The target is a DUF6504 domain-containing protein from a Chloroflexota bacterium: MATVRGAPINEPILVTAKEHGYFPKAFVWRGQRHAVQAVEQCWTTARRHWRGRVEQHCFRVRTAEATFVLSQDLTRDAWRIDQVISRKR

The starting antibody Fv, with its heavy and light chains each numbered sequentially, is: VH: EVQLQQSGAEIVRSGASVKLSCAASGFSLRNYVIHWVKQRPEQGLEWIGWIFQTLGLTAYAPKFQGKATMTADTSSNTAYLQLSRLTSEDTAVYFCNGRGIPSLGKTHTYWGQGTTLTVSS VL: DVLMTQTPLSLPVSLGDQASISCRSSQSLVDDNGDIKLEWYLQKPGQSPKLLIYKGSNRYSGVPDRFSGSGSGTDFTLKISRVEAEDLGVYYCFQLLGKIYTFGGGTKLEIK

Folding the sequences together gives this model.
């Protein structure tokens, strides 16, 4: 990737639209709505928690404003923005 | 060229199982949800379910739980529909339908040509 | 499950007539973002279904403007302003709200 990478972020977001009940189609971050134009990559991660392993689904999504990395906590449908990626297109 | 190419017609005995295939070209299943649709002779369309293999996600219509099993192999870019304990009611044409995520309707939806399954007694 | 009721079952027309096909759902198809989760398809004999309308009223690429979708909530209509021979076949509405999806029973558009 030959682009300037934004700083890591770990902030909650509100996913306002989904496809198939799972895939983010639109979200609000810091009061601004972002429409997903494409999902560039999906993957899973896991983190250790005192009650065991917690899985997350992660999405690199392209919008008109930027490319974002979003994650979903599978146990409570809680979404966060992990990273903002700036790139040339 | 973007295409979904389905496997050829099948004639299978009652009580057996069958596995139908839907091979994608021109796009990767990693970013597409594959739907399966059944159509019995001279009847309407029935939604079976969908699969998104990259995240291990599936959904099935209640009527097809226990009857249908959807899988996919991203290395061969192919989705599969397995039907078990076949009866004459499974005789139908089966379609696959690919939808990109996000689906915009105008640029990211493709249909296979259908596979005819005939269940013989 | 969301039930989809499509009427009429058969719609005989003359070429050039206006046609109107109705679809009713057992619950609202408007999602939390205000999008209508309703599509219309045409299936010609021996072919796969083809998307005509998405989000209740948006024509898919390449679909002639004589096709229009309308409605909200639970009641939806597909209209064809002047029927041509290539429009004959079976029309289906399809709901895609949430996680479990449903086709309507179909409407056969045929010549009188």
């Amino acid at each position: 990737m030959a682009t300037v990478r934004g700083a890591p972020i770990n902030e909650p977001i509100l996913v306002t639209a989904k496809e198939h009940g799972y895939f983010p189609k639109a979200f609000v971050w810091r009061g601004q709505r972002h429409a997903v134009q494409a999902v560039e990559q999906c993957w899973t991660t896991a983190r250790r928690h005192w009650r065991g392993r917690v899985e997350q689904h992660c999405f690199r999504v392209r919008t008109a404003e930027a490319t974002f990395v979003l994650s979903q906590d599978l146990t409570r449908d809680a979404w966060r923005i992990d990273q903002v990626i700036s790139r040339k297109r | 060229e973007v295409q979904l190419q389905q496997s050829g017609a099948e004639i299978v005995r009652s009580g057996a199982s069958v596995k139908l295939s839907c091979a994608a070209s021109g796009f990767s299943l990693r970013n597409y949800v594959i739907h399966w649709v059944k159509q019995r002779p001279e009847q309407g369309l029935e939604w079976i379910g969908w699969i998104f293999q990259t995240l291990g996600l599936t959904a099935y219509a209640p009527k097809f739980q226990g009857k249908a099993t959807m899988t996919a192999d991203t290395s061969s870019n192919t989705a599969y529909l397995q039907l078990s304990r076949l009866t004459s009611e499974d005789t139908a044409v089966y379609f696959c339908n690919g939808r990109g995520i996000p689906s915009l309707g105008k640029t990211h939806t493709y249909w296979g040509q259908g596979t005819t399954l005939t269940v013989s007694s | 499950d969301v039930l989809m009721t499509q009427t009429p079952l058969s719609l005989p027309v003359s070429l050039g007539d206006q046609a109107s096909i109705s679809c009713r759902s057992s619950q609202s198809l408007v999602d939390d973002n205000g999008d209508i989760k309703l599509e219309w398809y045409l299936q010609k004999p021996g072919q796969s279904p083809k998307l005509l309308i998405y989000k209740g009223s948006n024509r898919y690429s390449g679909v002639p403007d004589r096709f229009s979708g309308s409605g909200s909530g639970t009641d939806f209509t597909l209209k064809i302003s002047r029927v041509e021979a290539e429009d004959l076949g079976v029309y289906y509405c399809f709901q895609l709200l949430g996680k479990i999806y449903t086709f309507g029973g179909g409407t056969k558009l045929e010549i009188k």

All structures and outcomes described here are computed, not measured, and real binding may differ.

## Step 1: Heavy 52 and 103, light 101

With heavy Phe52Ile, heavy Ser103Thr and light Tyr101Ile, the design scores below the start. Originally, heavy Phe52 rests against target Phe23 and Cys42, heavy Ser103 makes a backbone hydrogen bond to target Glu19, and light Tyr101 lies against target His20. The variant has no reliable pose, so the cost of giving up these broad aromatic faces can only be suspected.

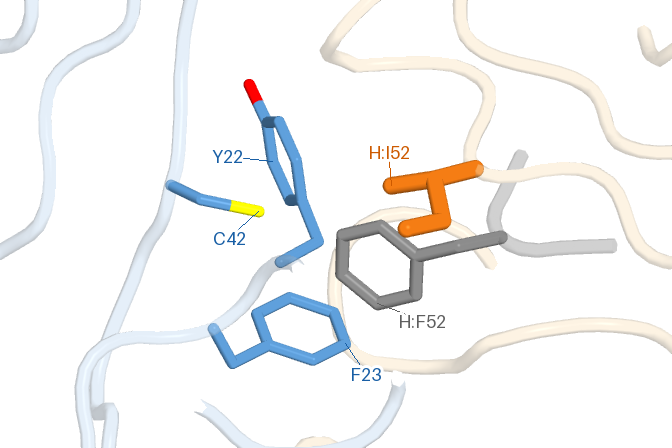
Heavy Phe52Ile, with the old side chain in gray, the new one in orange, and target Tyr22, Phe23 and Cys42 in blue. The close-ups each come from a single predicted structure, whose polar contacts are dashed; a bond that most other predictions lack is treated as absent in the text.

## Step 2: Heavy 55 and 103

Heavy Leu55Gly and Ser103Gly together score far below the running best, still the starting design. Heavy Leu55 covers a largely hydrophobic patch formed by target Cys42, Trp43, His57 and Phe59. Glycine has no side chain to offer it, and both substitutions may loosen their loops, although the variant's placement is too uncertain to confirm either effect.

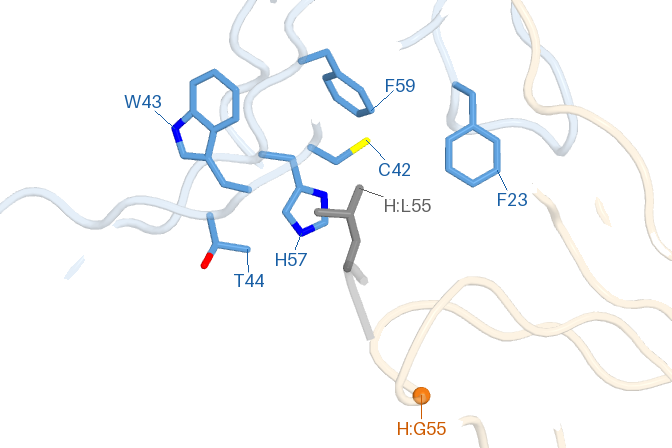
Heavy Leu55Gly, laid onto the earlier pose, beside target Cys42, Trp43, His57 and Phe59.

## Step 3: Heavy 55 and 101

The pair heavy Leu55Val and Ile101Leu scores far below the running best. Heavy Ile101 packs against target Phe23 and Val39, and its backbone hydrogen-bonds to that of Val39. Both substitutions preserve hydrophobicity, but valine is shorter than leucine, and leucine branches differently from isoleucine. Shape may therefore matter, though no dependable pose shows where the fit suffers.

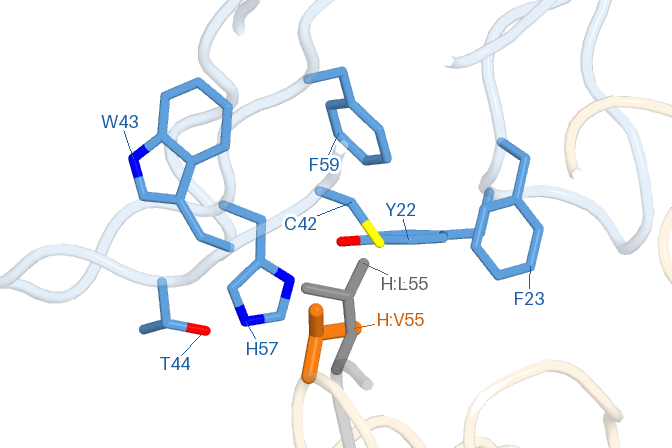
Heavy Leu55Val near target Cys42, Trp43, His57 and Phe59.

## Step 4: Heavy 57 and 101, light 33

A variant carrying heavy Leu57Val, heavy Ile101Glu and light Asn33Arg scores below the running best. Heavy Leu57 normally leans on target Tyr22 and Phe23, and light Asn33 on target Ala17. The new contacts cannot be modelled with confidence. One plausible liability is the glutamate, whose charge would be costly to bury between target Phe23 and Val39.

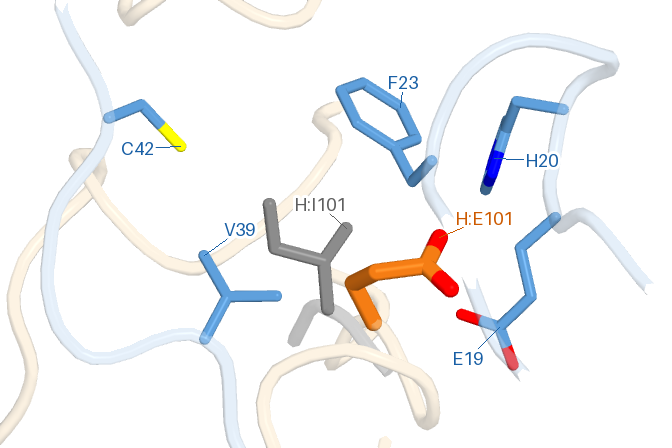
Heavy Ile101Glu, superimposed on the earlier pose, near target Glu19, Phe23 and Val39.

## Step 5: Heavy 52, 55 and 99

Combining heavy Phe52Lys, Leu55Tyr and Arg99Ser gives a design that scores far below the running best. Heavy Arg99 only grazes target His20, whereas the other two positions make substantial hydrophobic contacts. Lysine seems a poor partner for target Phe23 and Cys42. With the pose unresolved, little can be concluded about tyrosine at heavy 55.

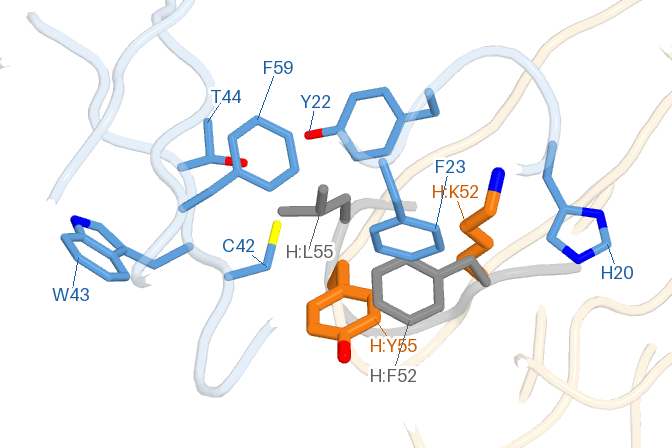
Heavy Leu55Tyr and Phe52Lys with target Phe23, Cys42, Trp43 and Phe59.

## Step 6: Heavy 52 and 99, light 98

Heavy Phe52Ile, heavy Arg99Gln and light Gly98Asp score below the running best. The isoleucine still touches target Phe23 but misses Cys42. The faint contacts of heavy 99 with target His20, and of light 98 with target His20 and Gly21, disappear.

The pose also shifts. Heavy Val33 leaves target His20 and Phe23, and heavy His35 loses its hydrogen bond to His20. New contacts from heavy Leu55 and Pro102 apparently do not compensate.

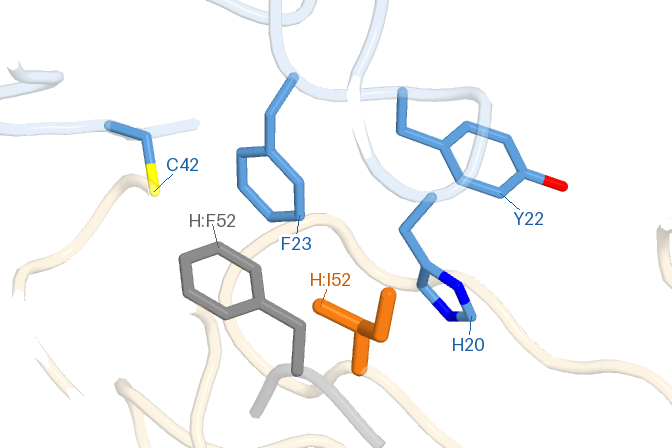
Heavy Phe52Ile among target His20, Tyr22, Phe23 and Cys42.

## Step 7: Heavy 101 and 103

With heavy Ile101Phe and Ser103Asn, the design scores level with the running best and is not kept. The phenylalanine retains the packing on target Phe23 and Val39, suggesting room for a larger hydrophobe. The backbone hydrogen bonds to target Val39 and Glu19 are lost, as are heavy Pro102's contacts with target Gln37 and Ala38, and heavy Asn103 merely brushes Gln37. A new salt bridge from light Lys37 to target Glu19 may offset these losses.

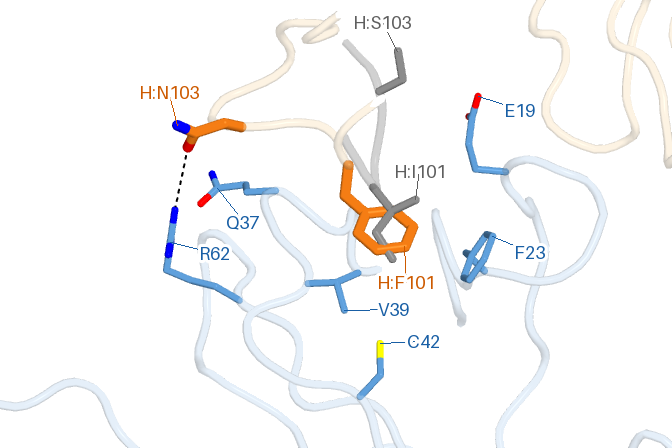
Heavy Ile101Phe and Ser103Asn near target Glu19, Phe23, Gln37 and Val39.

## Step 8: Heavy 102, light 96

Heavy Pro102Ile with light Leu96Asp scores above the starting design, and both are carried into the new running best. Where the proline lay along target Val36, Gln37 and Ala38, the isoleucine meets Val36 and Val39, a good chemical match for a branched hydrocarbon. Light Lys37 gains a salt bridge to target Glu19, while heavy Ser103 loses its hydrogen bond there.

Light Leu96 had no stable target contact, and the aspartate brings a like charge close to target Glu19. The isoleucine thus seems the likelier source of the gain, though the substitutions are not tested separately.

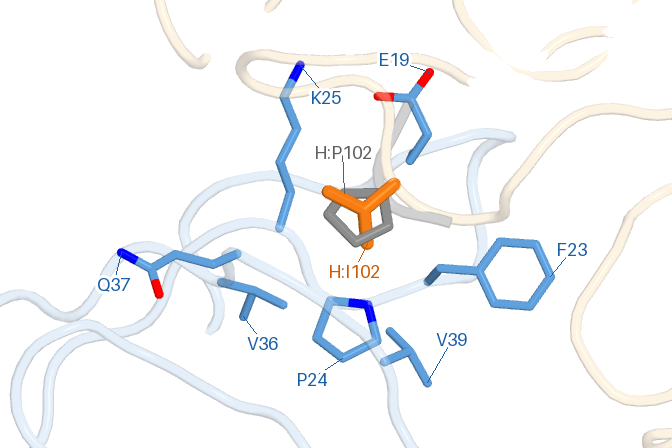
Heavy Pro102Ile beside target Val36, Gln37 and Val39.

## Step 9: Light 31 and 101

Light Asp31Tyr and Tyr101Arg score far below the new running best. Light Asp31 forms a salt bridge with target Lys25. Tyrosine trades this for packing on target Ala17 and Lys18 and a hydrogen bond to the Lys18 backbone. Light Arg101 keeps the contact with target His20 and adds a hydrogen bond, but light Lys99 slips off target Gly21. The added contacts may be worth less than the lost charge pair.

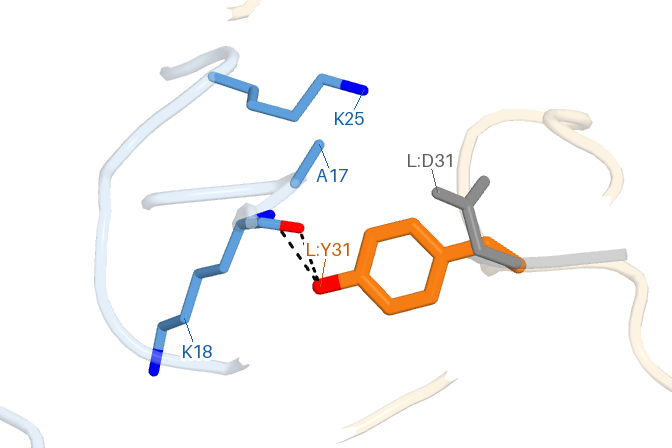
Light Asp31Tyr with target Ala17, Lys18 and Lys25.

## Step 10: Heavy 33 and 103

The substitutions heavy Val33Phe and Ser103Arg score below the running best. The phenylalanine touches target His20 and Phe23, as valine did, and the arginine only skims target Gln37. Heavy His35 loses its hydrogen bond to target His20, although light Tyr101 gains one. The bulky ring may disturb the fit around this histidine.

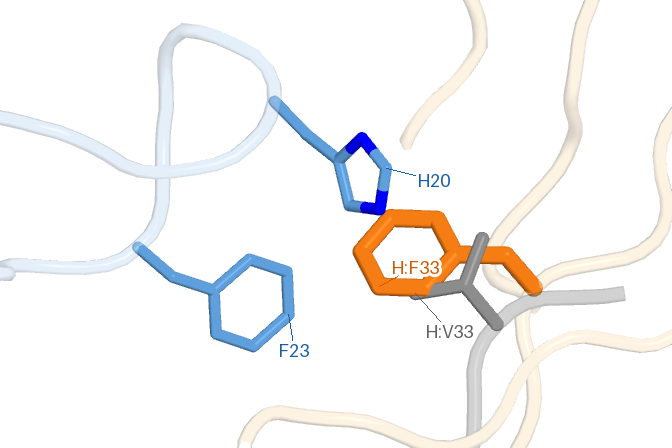
Heavy Val33Phe against target His20 and Phe23.

## Step 11: Heavy 33 and 52, light 101

Heavy Val33Gly, heavy Phe52Leu and light Tyr101Ala together score below the running best. The glycine and alanine no longer reach the target, and the leucine keeps target Phe23 but not Cys42. Heavy His35 and Trp50 also lose hold of target His20. Extra contacts with target Phe23 seem insufficient once the side chains surrounding His20 fall away.

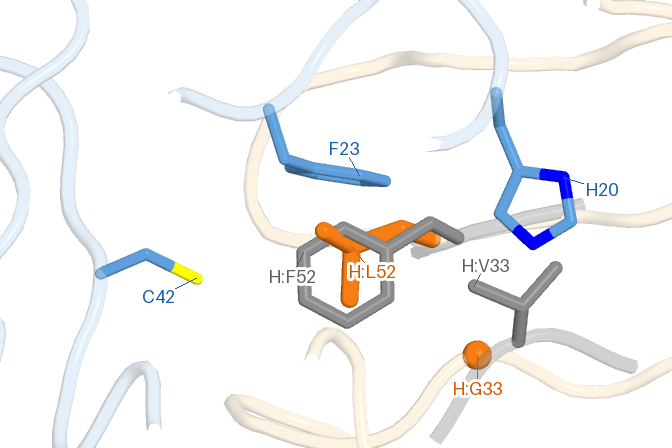
Heavy Phe52Leu and Val33Gly near target His20, Phe23 and Cys42.

## Step 12: Heavy 103, light 31 and 33

A design with heavy Ser103Thr, light Asp31Asn and light Asn33Gln scores below the running best. The threonine makes only glancing contact with target Gln37 and Ala38. Light Gln33 packs on target Ala17 and Lys25 but lacks asparagine's hydrogen bond to target Arg33. Light Asn31, similar to aspartate in shape but neutral, loses the salt bridge to target Lys25. As in step 9, this points to a role for the charge.

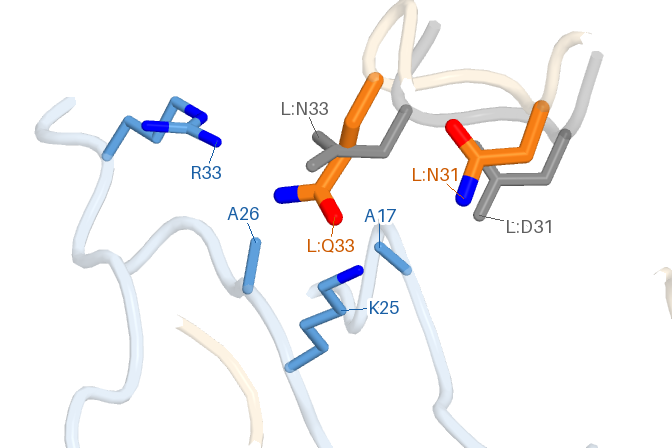
Light Asn33Gln and Asp31Asn with target Ala17, Lys25 and Arg33.

## Step 13: Heavy 52 and 57

Enlarging two side chains through heavy Phe52Trp and Leu57Phe yields a variant that scores far below the running best. Both original residues pack on target Phe23, so larger rings might crowd each other there. No trustworthy pose is available to check this.

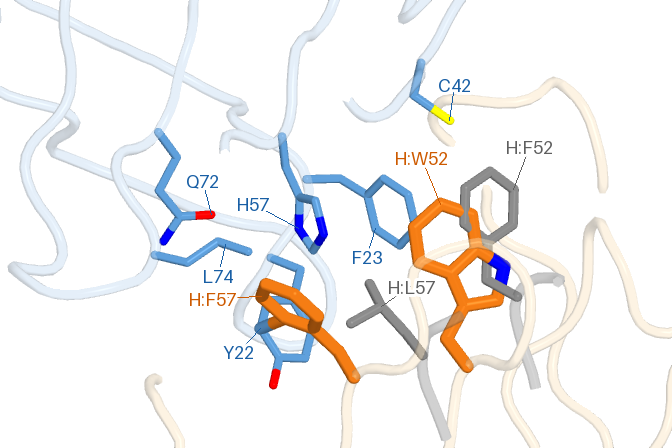
Heavy Leu57Phe and Phe52Trp near target Tyr22, Phe23 and Cys42.

## Step 14: Heavy 54 and 55

Heavy Thr54Leu with Leu55Pro scores about the same as the running best, which stays in place. The threonine touched only target Cys42, but heavy Leu54 takes over the whole patch of target Cys42, Trp43, His57 and Phe59. Heavy Pro55 is left with a backbone hydrogen bond to target His57. Covering the patch appears to matter more than which position supplies the side chain.

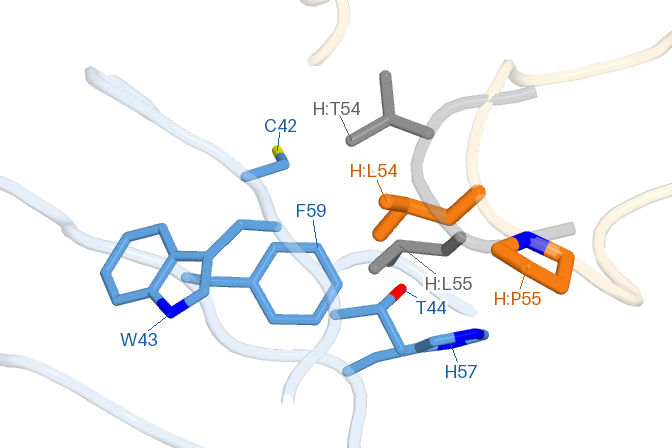
Heavy Leu55Pro and Thr54Leu, with the old binder laid onto the new pose, beside target Cys42, Trp43, His57 and Phe59.

## Step 15: Heavy 55 and 103, light 96

Heavy Leu55Phe, heavy Ser103Ile and light Asp96Gly score above the running best, and all three are kept. The phenylalanine preserves leucine's contacts and extends to target Phe23 and Thr44, its flat ring suiting this aromatic-rich surface. Heavy Asn31 gains a hydrogen bond to the backbone of target Cys42, and heavy Ile102 reaches target Lys25, while heavy Leu57 leaves Phe23.

Light Gly96 removes the like charge near target Glu19, and heavy Ile103, like the serine before it, has no lasting target contact. Broader packing and reduced repulsion could both contribute.

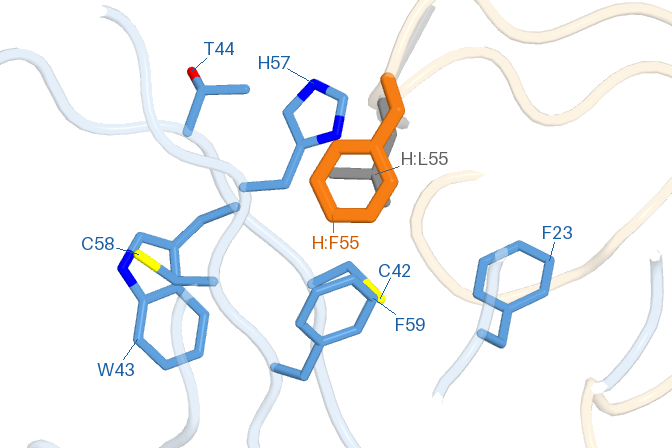
Heavy Leu55Phe among target Phe23, Cys42, Trp43, Thr44, His57 and Phe59.

## What the predictions favor

The best design overall comes from step 15. It carries heavy Leu55Phe, Pro102Ile and Ser103Ile and light Leu96Gly, and scores far above the start, with moderate confidence in its predicted interface.

Its sequence is: VH: EVQLQQSGAEIVRSGASVKLSCAASGFSLRNYVIHWVKQRPEQGLEWIGWIFQTFGLTAYAPKFQGKATMTADTSSNTAYLQLSRLTSEDTAVYFCNGRGIIILGKTHTYWGQGTTLTVSS VL: DVLMTQTPLSLPVSLGDQASISCRSSQSLVDDNGDIKLEWYLQKPGQSPKLLIYKGSNRYSGVPDRFSGSGSGTDFTLKISRVEAEDLGVYYCFQGLGKIYTFGGGTKLEIK

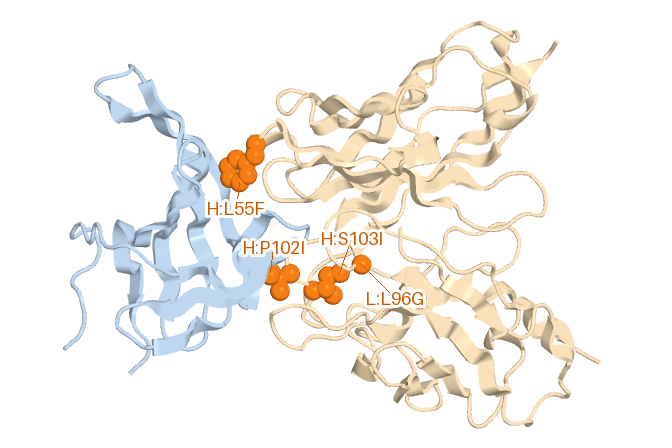
The final complex, with the target in pale blue, the binder in pale orange and the side chains that differ from the start as orange spheres.

Since every step combines substitutions, the preferences at single positions remain inferences. The predictions favor a large hydrophobe, such as heavy Phe55, over target Cys42, Trp43, His57 and Phe59. They favor phenylalanine at heavy 52, spanning target Phe23 and Cys42, and hydrophobic side chains at heavy 101 and 102 against target Phe23, Val36 and Val39.

Target His20 appears best served by a compact heavy Val33, a hydrogen bond from heavy His35, and the rings of heavy Trp50 and light Tyr101. The light chain supplies complementary polar groups: Asp31 and Asp35 for target Lys25, Lys37 for target Glu19, and Asn33 for target Arg33.

The changes to avoid are those that leave the hydrophobic patch uncovered, put charges at heavy 52 or 101, enlarge heavy 52 and 57 together, break the hydrogen bond from heavy His35, or remove the negative charge at light 31.